# Fitting an antibody to an anti-anti-sigma factor

The surface this antibody Fv covers is an arginine-rich patch of helices, loops and strand on the anti-anti-sigma regulatory factor of Labedaea rhizosphaerae. All structures and effects here come from computed predictions, not measurements.

Target: MIRPAWDAGTPAVRVSRHRSDMTVVTVTGALDQPTVRALERVLRQDRTPRLIVDLSAVPELTPAAAGTISRAHARARAEQRRFSVVVPQRAAAKVLAATHAGPQLMRFLTLSDAMRETPPVLLR

Starting binder: VH: QVQLVESGPGRVKPSQTLSLTCTVSGDSDPAEALDLNWIRQPAGKELEWIGRIFNLTFTSYNPSLKSRVTISVDRSKNEFSLTLNSVTAADTAVYFCGREDWDTGFEYWGQGTLVTVSS VL: AIQMTQSPSTLSASVGDRVTITCRASQDLDDSFAWYQQKPGKAPKLLIYDGDYRASGVPTRFSGSGSGTEFTLTISSLQPDDFASYYCQQYFNPSTFGRGTKVEIK

Folding the sequences together gives this model.
Amino acid sequence: MIRPAWDAGTPAVRVSRHRSDMTVVTVTGALDQPTVRALERVLRQDRTPRLIVDLSAVPELTPAAAGTISRAHARARAEQRRFSVVVPQRAAAKVLAATHAGPQLMRFLTLSDAMRETPPVLLR
Amino acid sequence: QVQLVESGPGRVKPSQTLSLTCTVSGDSDPAEALDLNWIRQPAGKELEWIGRIFNLTFTSYNPSLKSRVTISVDRSKNEFSLTLNSVTAADTAVYFCGREDWDTGFEYWGQGTLVTVSS
Amino acid sequence: AIQMTQSPSTLSASVGDRVTITCRASQDLDDSFAWYQQKPGKAPKLLIYDGDYRASGVPTRFSGSGSGTEFTLTISSLQPDDFASYYCQQYFNPSTFGRGTKVEIK
């Protein structure tokens, strides 16, 4: 049995499926330790060809959360999947850019742009 | 408690199609069956991952088997199936179904079913 | 596909021995890695997941270590119930298993 959307053990992390090939993981609020754990589990389990992490409702990105995103990016590349983030906040984008593979990460300002695959915006 | 049970013929003739069904049951949330896999093991040999179906729609197969294998789901029966075409004696093995859980590898395995390919 | 090199293929040991089994991956897995025990005629049993977490009900003498490309399963004091085959698995997609290690009584 498969559900089109659900909470990943916490309301702060919500998973939704769009079309047969796209997963959107939406994070809301502070990235405390349980939330980062829930995010990591969802990202590790996803097998869809396109994975989008929407961080637009996260006030600030911690190093732990940035590490989780960076590992998910590396995993998606090894699996030949597309991985992108929605992160309009400039401070959070800078935290992601500081990770090893961060400059290669596809970043969008809106979920709509990420879902349409318009050219990403990279901040360095 | 989640249970997986394989069913199908114990014997298939060479060049024919092997078809197996795995029934997923238990009192857990059905969404936990997102990542359903088939694995096989020839007698005395290594485990071989055959493929998966994720979220009822996204299939992925072992490259060495991809041309012959199909995995599908019957939502109404909580079953998923393996089809392997053009079998030979090399396809004789114990076939397992497995479910990858949210935070672990294959925690849930069926007991396995032996399929023998012979005349 | 990510290649898994498991060693040794066979290991002879006595009760009480410390046993070490190693798997190497052809690519960085981070900690997407598991260990299984299998006895003849049975399905594999999950021992260690995510590199070093013990599955429920697994004795503490089993431990996992490593990340990235090299992973180790250690049995600190081998018991009679531990004579079995052991497999590593990477669970990126597509998934692959190591070729196994048979732990035999010396």

Binder residues are marked HC (heavy chain) or LC (light chain) and numbered sequentially along each chain; unmarked residues are the target's. Each round is compared with the parent sequence, the best design so far.

## 1. HC T57E

HC T57 rests against S20. Is weaker binding expected with glutamate here?

Yes, far weaker binding is predicted. No reliable pose emerges; the added charge or length may suit this loop poorly.

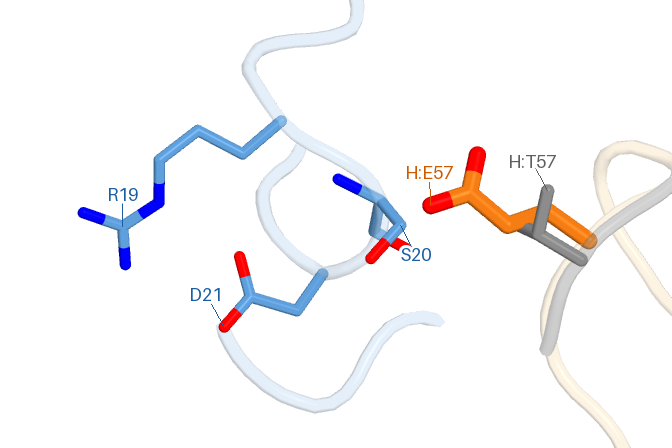
HC T57E overlaid on the parent's pose near S20 and D21, with the old side chain gray, the new orange and target residues blue. Here and below, any dashes link polar atoms that lie close in one sampled model; a bond that most other predictions lack is treated as absent in the text.

## 2. HC R52I

HC R52 lies against R47 despite their shared positive charge. What does isoleucine do to affinity?

It sharply lowers predicted affinity, leaving the pose uncertain. Arginines can stack, so this contact may be worth more than the repulsion costs.

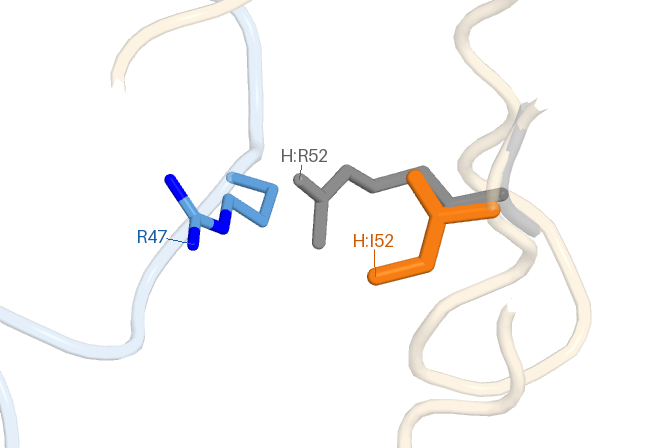
HC R52I overlaid on the parent's pose beside R47.

## 3. LC D50E

LC D50 forms a salt bridge with R44. Is the glutamate variant predicted to be a stronger or weaker binder?

Stronger, by prediction, and it becomes the parent sequence. LC E50 only grazes R44, and LC S32 loses its hydrogen bond to that arginine, so the contacts don't explain the gain.

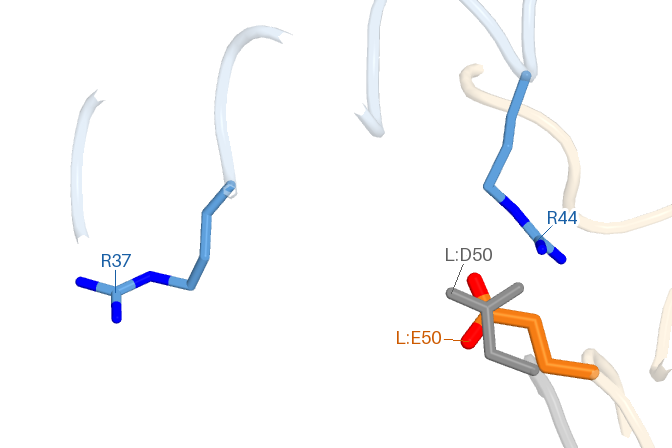
LC D50E near R37 and R44.

## 4. HC E32D, F54Y and D103L

HC E32 has no lasting contact, HC F54 nestles against R17, D46, R47 and T48, and HC D103 pairs with R44 and R75. How would you describe these swaps' impact on binding?

Strongly negative, the prediction says. The complex cannot be placed reliably, and this round singles out no culprit.

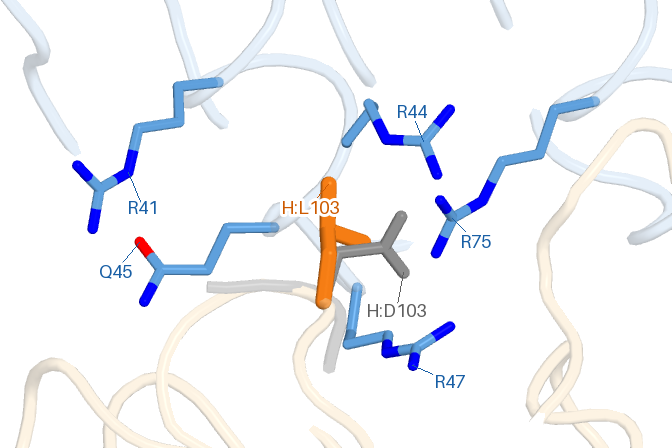
HC D103L overlaid on the parent's pose near R44 and R75.

## 5. HC D35Q

HC D35 makes a salt bridge with R47. Is the glutamine variant expected to bind worse?

Yes, much worse as modelled, with no dependable pose. Glutamine is neutral, so losing the charge pair is a likely cause.

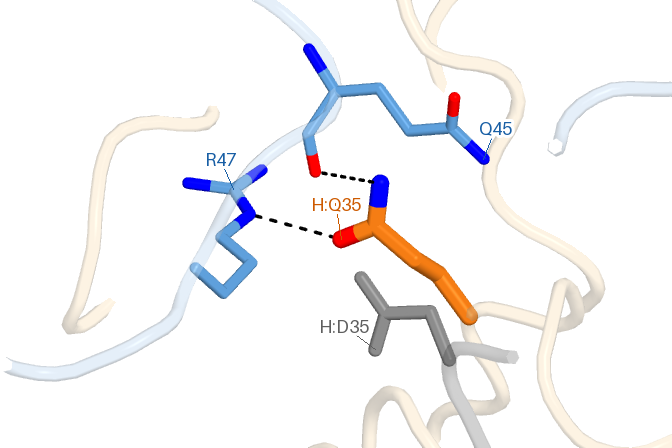
HC D35Q near Q45 and R47.

## 6. HC L34A

HC L34 only brushes R17 and Q45. Is alanine tolerated without loss of affinity?

No, computed affinity falls steeply and the pose is unresolved. Such light contacts hardly explain this; perhaps alanine is too small to support the binder's loop.

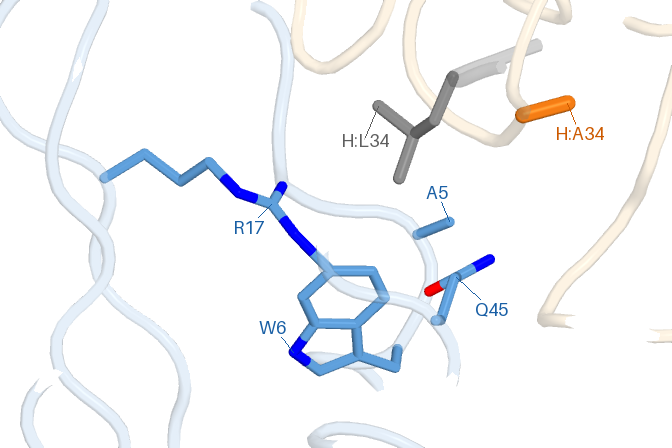
HC L34A overlaid on the parent's pose near R17 and Q45.

## 7. HC L34I, R52D and F54L

HC L34 skims R17 and Q45, HC R52 leans on R47, and HC F54 covers R17 and D46 through T48. Is weaker binding expected after these swaps?

Yes, a large loss is predicted, with no trustworthy pose. Disturbed packing around R47 is plausible, but the swaps' effects cannot be separated.

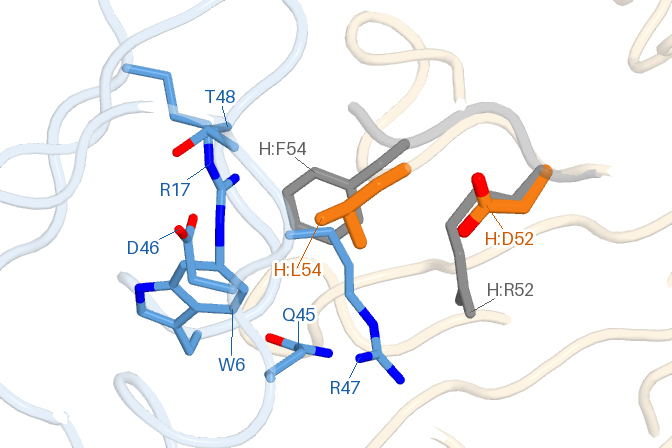
HC F54L and R52D overlaid on the parent's pose near the target's R17 and R47.

## 8. HC F54Y

HC F54 sits against R17, D46, R47 and T48. What does tyrosine alone do to affinity?

It greatly lowers predicted affinity, and no convincing pose forms. The added hydroxyl may be hard to accommodate in the parent's arrangement.

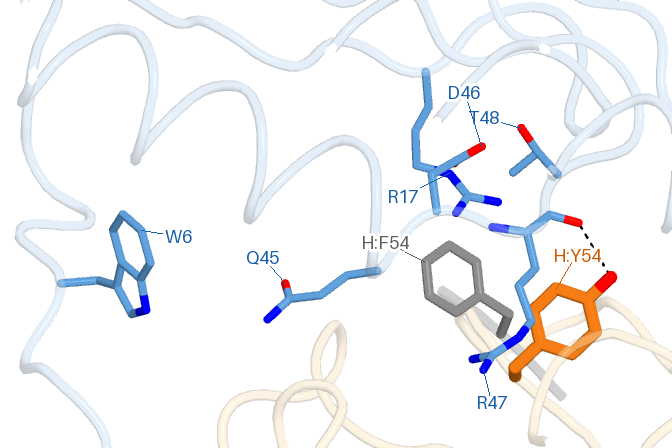
HC F54Y near R17, D46, R47 and T48.

## 9. HC D103L

HC D103 forms salt bridges with R44 and R75. Is leucine alone predicted to make a stronger or weaker binder?

Far weaker, as computed. Leucine lies against R41 and R44, but nonpolar contact apparently cannot replace the charge pairing.

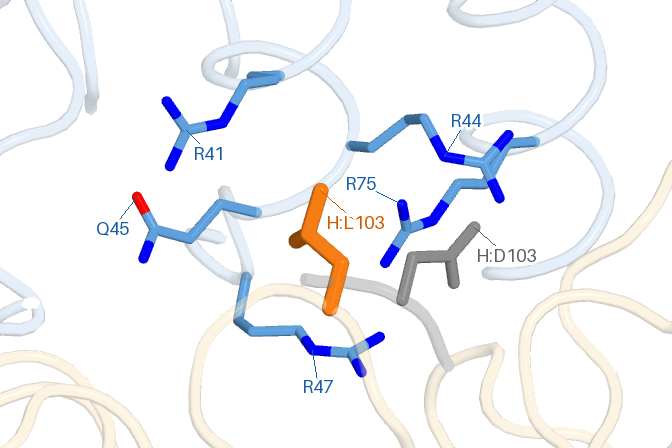
HC D103L near R41, R44 and R75.

## 10. LC S32R

LC S32 scarcely reaches R44 and R75. How would you describe arginine's impact on binding?

Negligible, by prediction, so the parent sequence stays. Arginine hydrogen-bonds to the R44 backbone, rests on R75 and pairs with E79, while LC D30 gains contacts. Repulsion from R44, R47 and R75 may cancel these gains, as may lost salt bridges from HC D103 to R75 and LC D31 to R44.

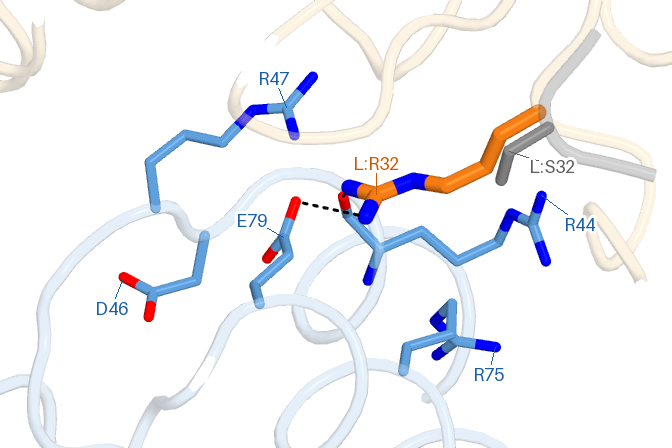
LC S32R among R44, R47, R75 and E79.

## 11. HC A31S, HC F58Y and LC D31E

HC A31 has no stable contact, HC F58 meets R47, T48 and P49, and LC D31 pairs with R44. Is this variant predicted to bind worse?

Yes, weaker binding is expected. HC S31 stays clear and LC E31 keeps the salt bridge, but HC Y58 loses R47. The pose shifts, with HC N55 leaving R17 and LC D30 reaching R71. Lost packing may contribute, though no swap is isolated.

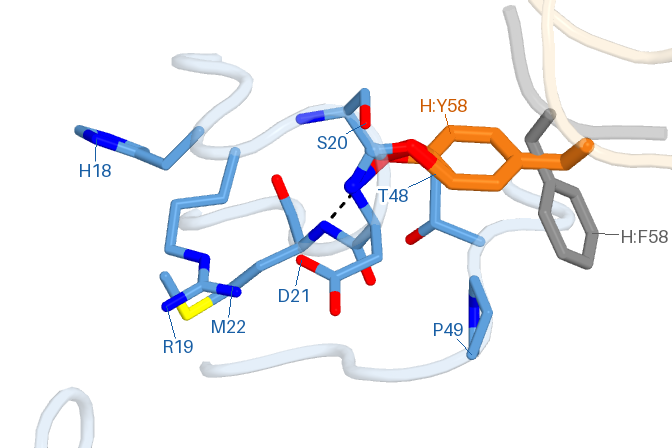
HC F58Y near T48 and P49.

## 12. HC N55S, HC L56F and LC S32A

HC N55 contacts R17, HC L56 has no regular target partner, and LC S32 grazes R44 and R75. Are these swaps tolerated?

Yes, with predicted affinity about unchanged, and the parent sequence is kept. HC S55 just brushes R17, the other two positions behave as before, and LC Y91 gains a backbone hydrogen bond to R75. The swapped positions seem peripheral.

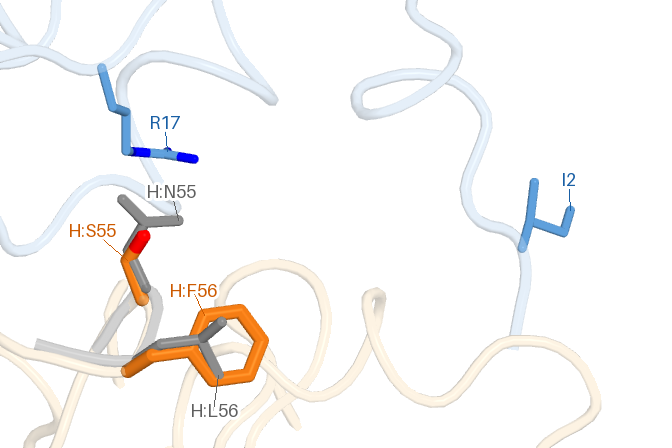
HC N55S and L56F near the target's I2 and R17.

## 13. HC F54Y, W102Q and D103L

HC F54 covers R17 and D46 through T48, HC W102 presses on R41 and Q45, and HC D103 bridges R44 and R75. Is weaker binding expected from this variant?

Yes, weaker binding is predicted. HC Y54 hydrogen-bonds to R17 and the Q45 backbone, HC Q102 skims R3 and Q45, and HC L103 rests on R44 and Q45. Lost salt bridges and tryptophan packing may outweigh the new bonds. Why the loss is milder than in rounds 8 and 9 is unclear.

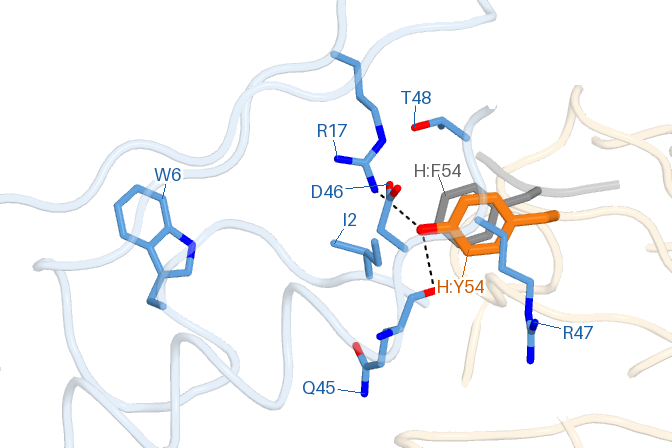
HC F54Y near R17, Q45 and R47.

## 14. HC L34S, HC W102Q and LC D30E

HC L34 brushes R17 and Q45, HC W102 lies on R41 and Q45, and LC D30 pairs with R44. What do these swaps do to affinity?

They lower it severely in the model, leaving no credible pose. Making two hydrophobic side chains polar could be responsible, but individual effects are unknown.

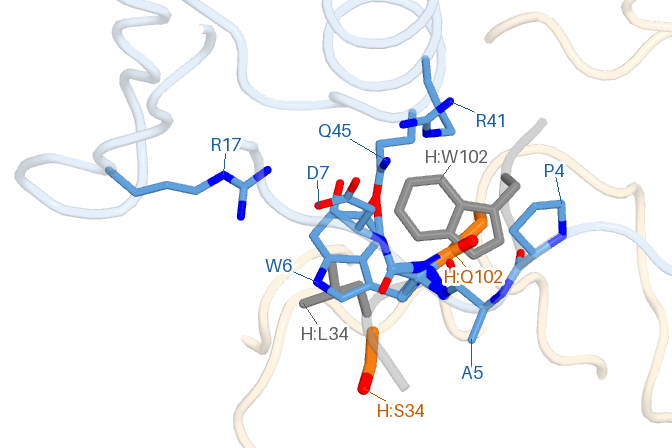
HC W102Q and L34S near the target's W6, R41 and Q45.

## 15. HC L34V, HC E100M and LC F92L

HC L34 grazes R17 and Q45, HC E100 forms a salt bridge with R47, and LC F92 covers R75, A78 and E79. Is this variant predicted to be a stronger or weaker binder?

Far stronger, by prediction, and all three swaps enter the parent sequence. HC V34 makes no lasting contact, HC M100 skims R47, and LC L92 retains R75 and E79. The pose shifts: HC N55 leaves R17, while HC E32 now touches V15, pairs with R17 and hydrogen-bonds to Q45. This reseating may explain the gain, which cannot be assigned to one swap.

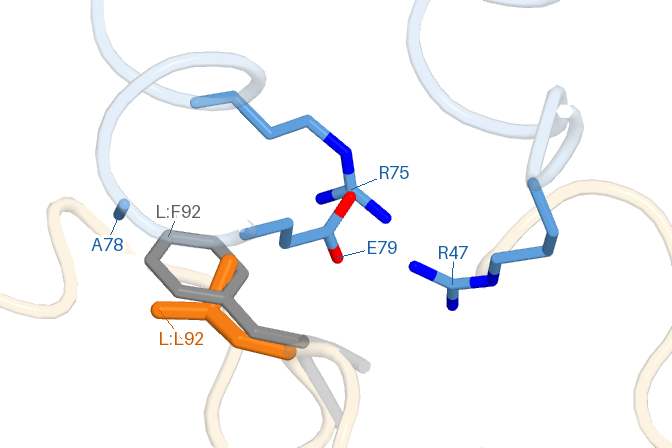
LC F92L near R75, A78 and E79.

## 16. HC D29V, A33N and F106I

HC A33 lightly touches R17 and Q45, while HC D29 and HC F106 lack steady target contacts. How would you describe the impact on binding?

Very negative, as computed, and the pose is uncertain. Contacts explain little; the swaps may distort the binder's loops.

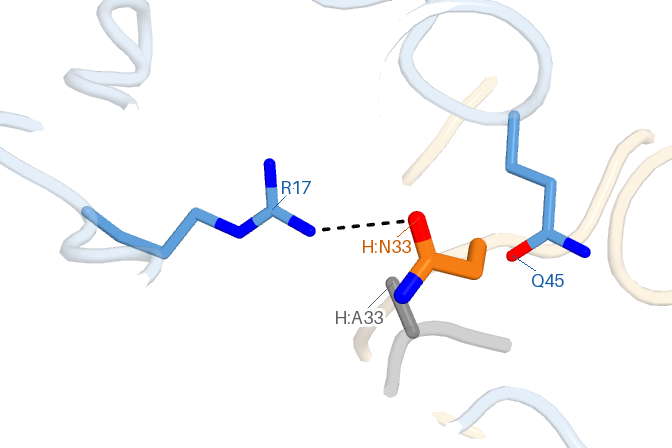
HC A33N near R17 and Q45.

## 17. HC A33G, LC S32V and LC L92I

HC A33 skims R17 and Q45, LC S32 brushes R44 and R75, and LC L92 rests on R75 and E79. Is this variant expected to bind worse?

Yes, far worse binding is predicted, without a reliable pose. Glycine's flexibility or branching near the backbone in valine and isoleucine might reshape the loops.

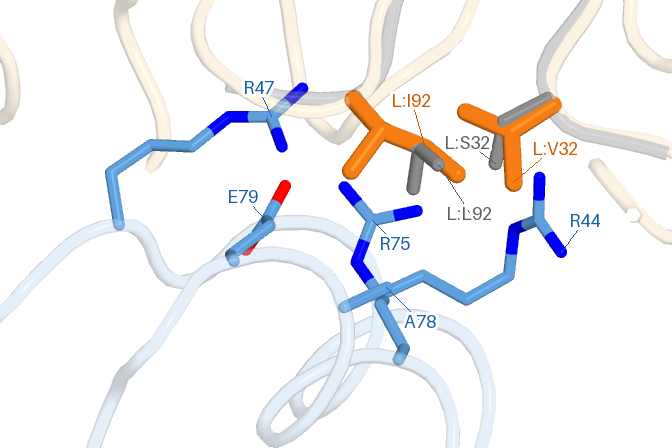
LC L92I and S32V overlaid on the parent's pose near the target's R44, R75 and E79.

## What this target wants

The best design comes from round 15. It carries LC D50E, HC L34V, HC E100M and LC F92L, has a confidently modelled interface, and is predicted to bind far better than the start.

Final binder: VH: QVQLVESGPGRVKPSQTLSLTCTVSGDSDPAEAVDLNWIRQPAGKELEWIGRIFNLTFTSYNPSLKSRVTISVDRSKNEFSLTLNSVTAADTAVYFCGRMDWDTGFEYWGQGTLVTVSS VL: AIQMTQSPSTLSASVGDRVTITCRASQDLDDSFAWYQQKPGKAPKLLIYEGDYRASGVPTRFSGSGSGTEFTLTISSLQPDDFASYYCQQYLNPSTFGRGTKVEIK

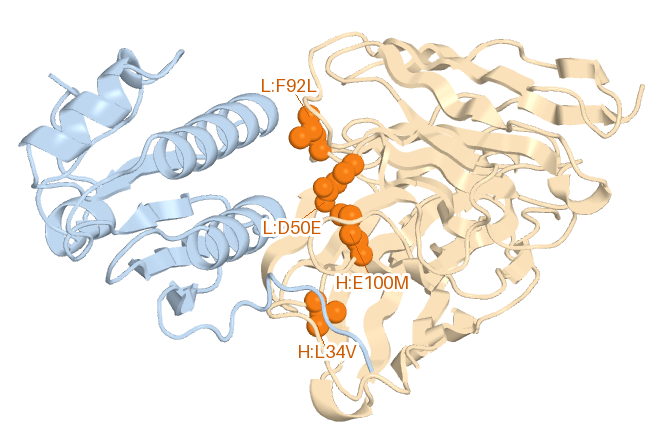
The final complex, target pale blue and binder pale orange, with side chains that differ from the start as orange spheres.

The predictions favor acidic side chains facing the target's arginines. Single swaps support aspartate at HC 35, against R47, and at HC 103, which ends up against R44 and R47. In the final model, HC E32 also pairs with R17, LC E50 with R41, LC D30 with R71, and LC D31 with R44 and R71.

They also favor close packing: HC F54, HC F58 and HC R52 around R47, HC W102 against W6, A8, R41 and Q45, small neutral HC T57 beside S20, and hydrophobic LC L92 against R75 and E79.

They disfavor neutralizing HC D35 or HC D103, and placing glutamate at HC 57, isoleucine at HC 52, tyrosine at HC 54 or alanine at HC 34. Yet not every salt bridge appears necessary: the best design gives up that of HC E100, and the one added by LC S32R brings no net predicted gain.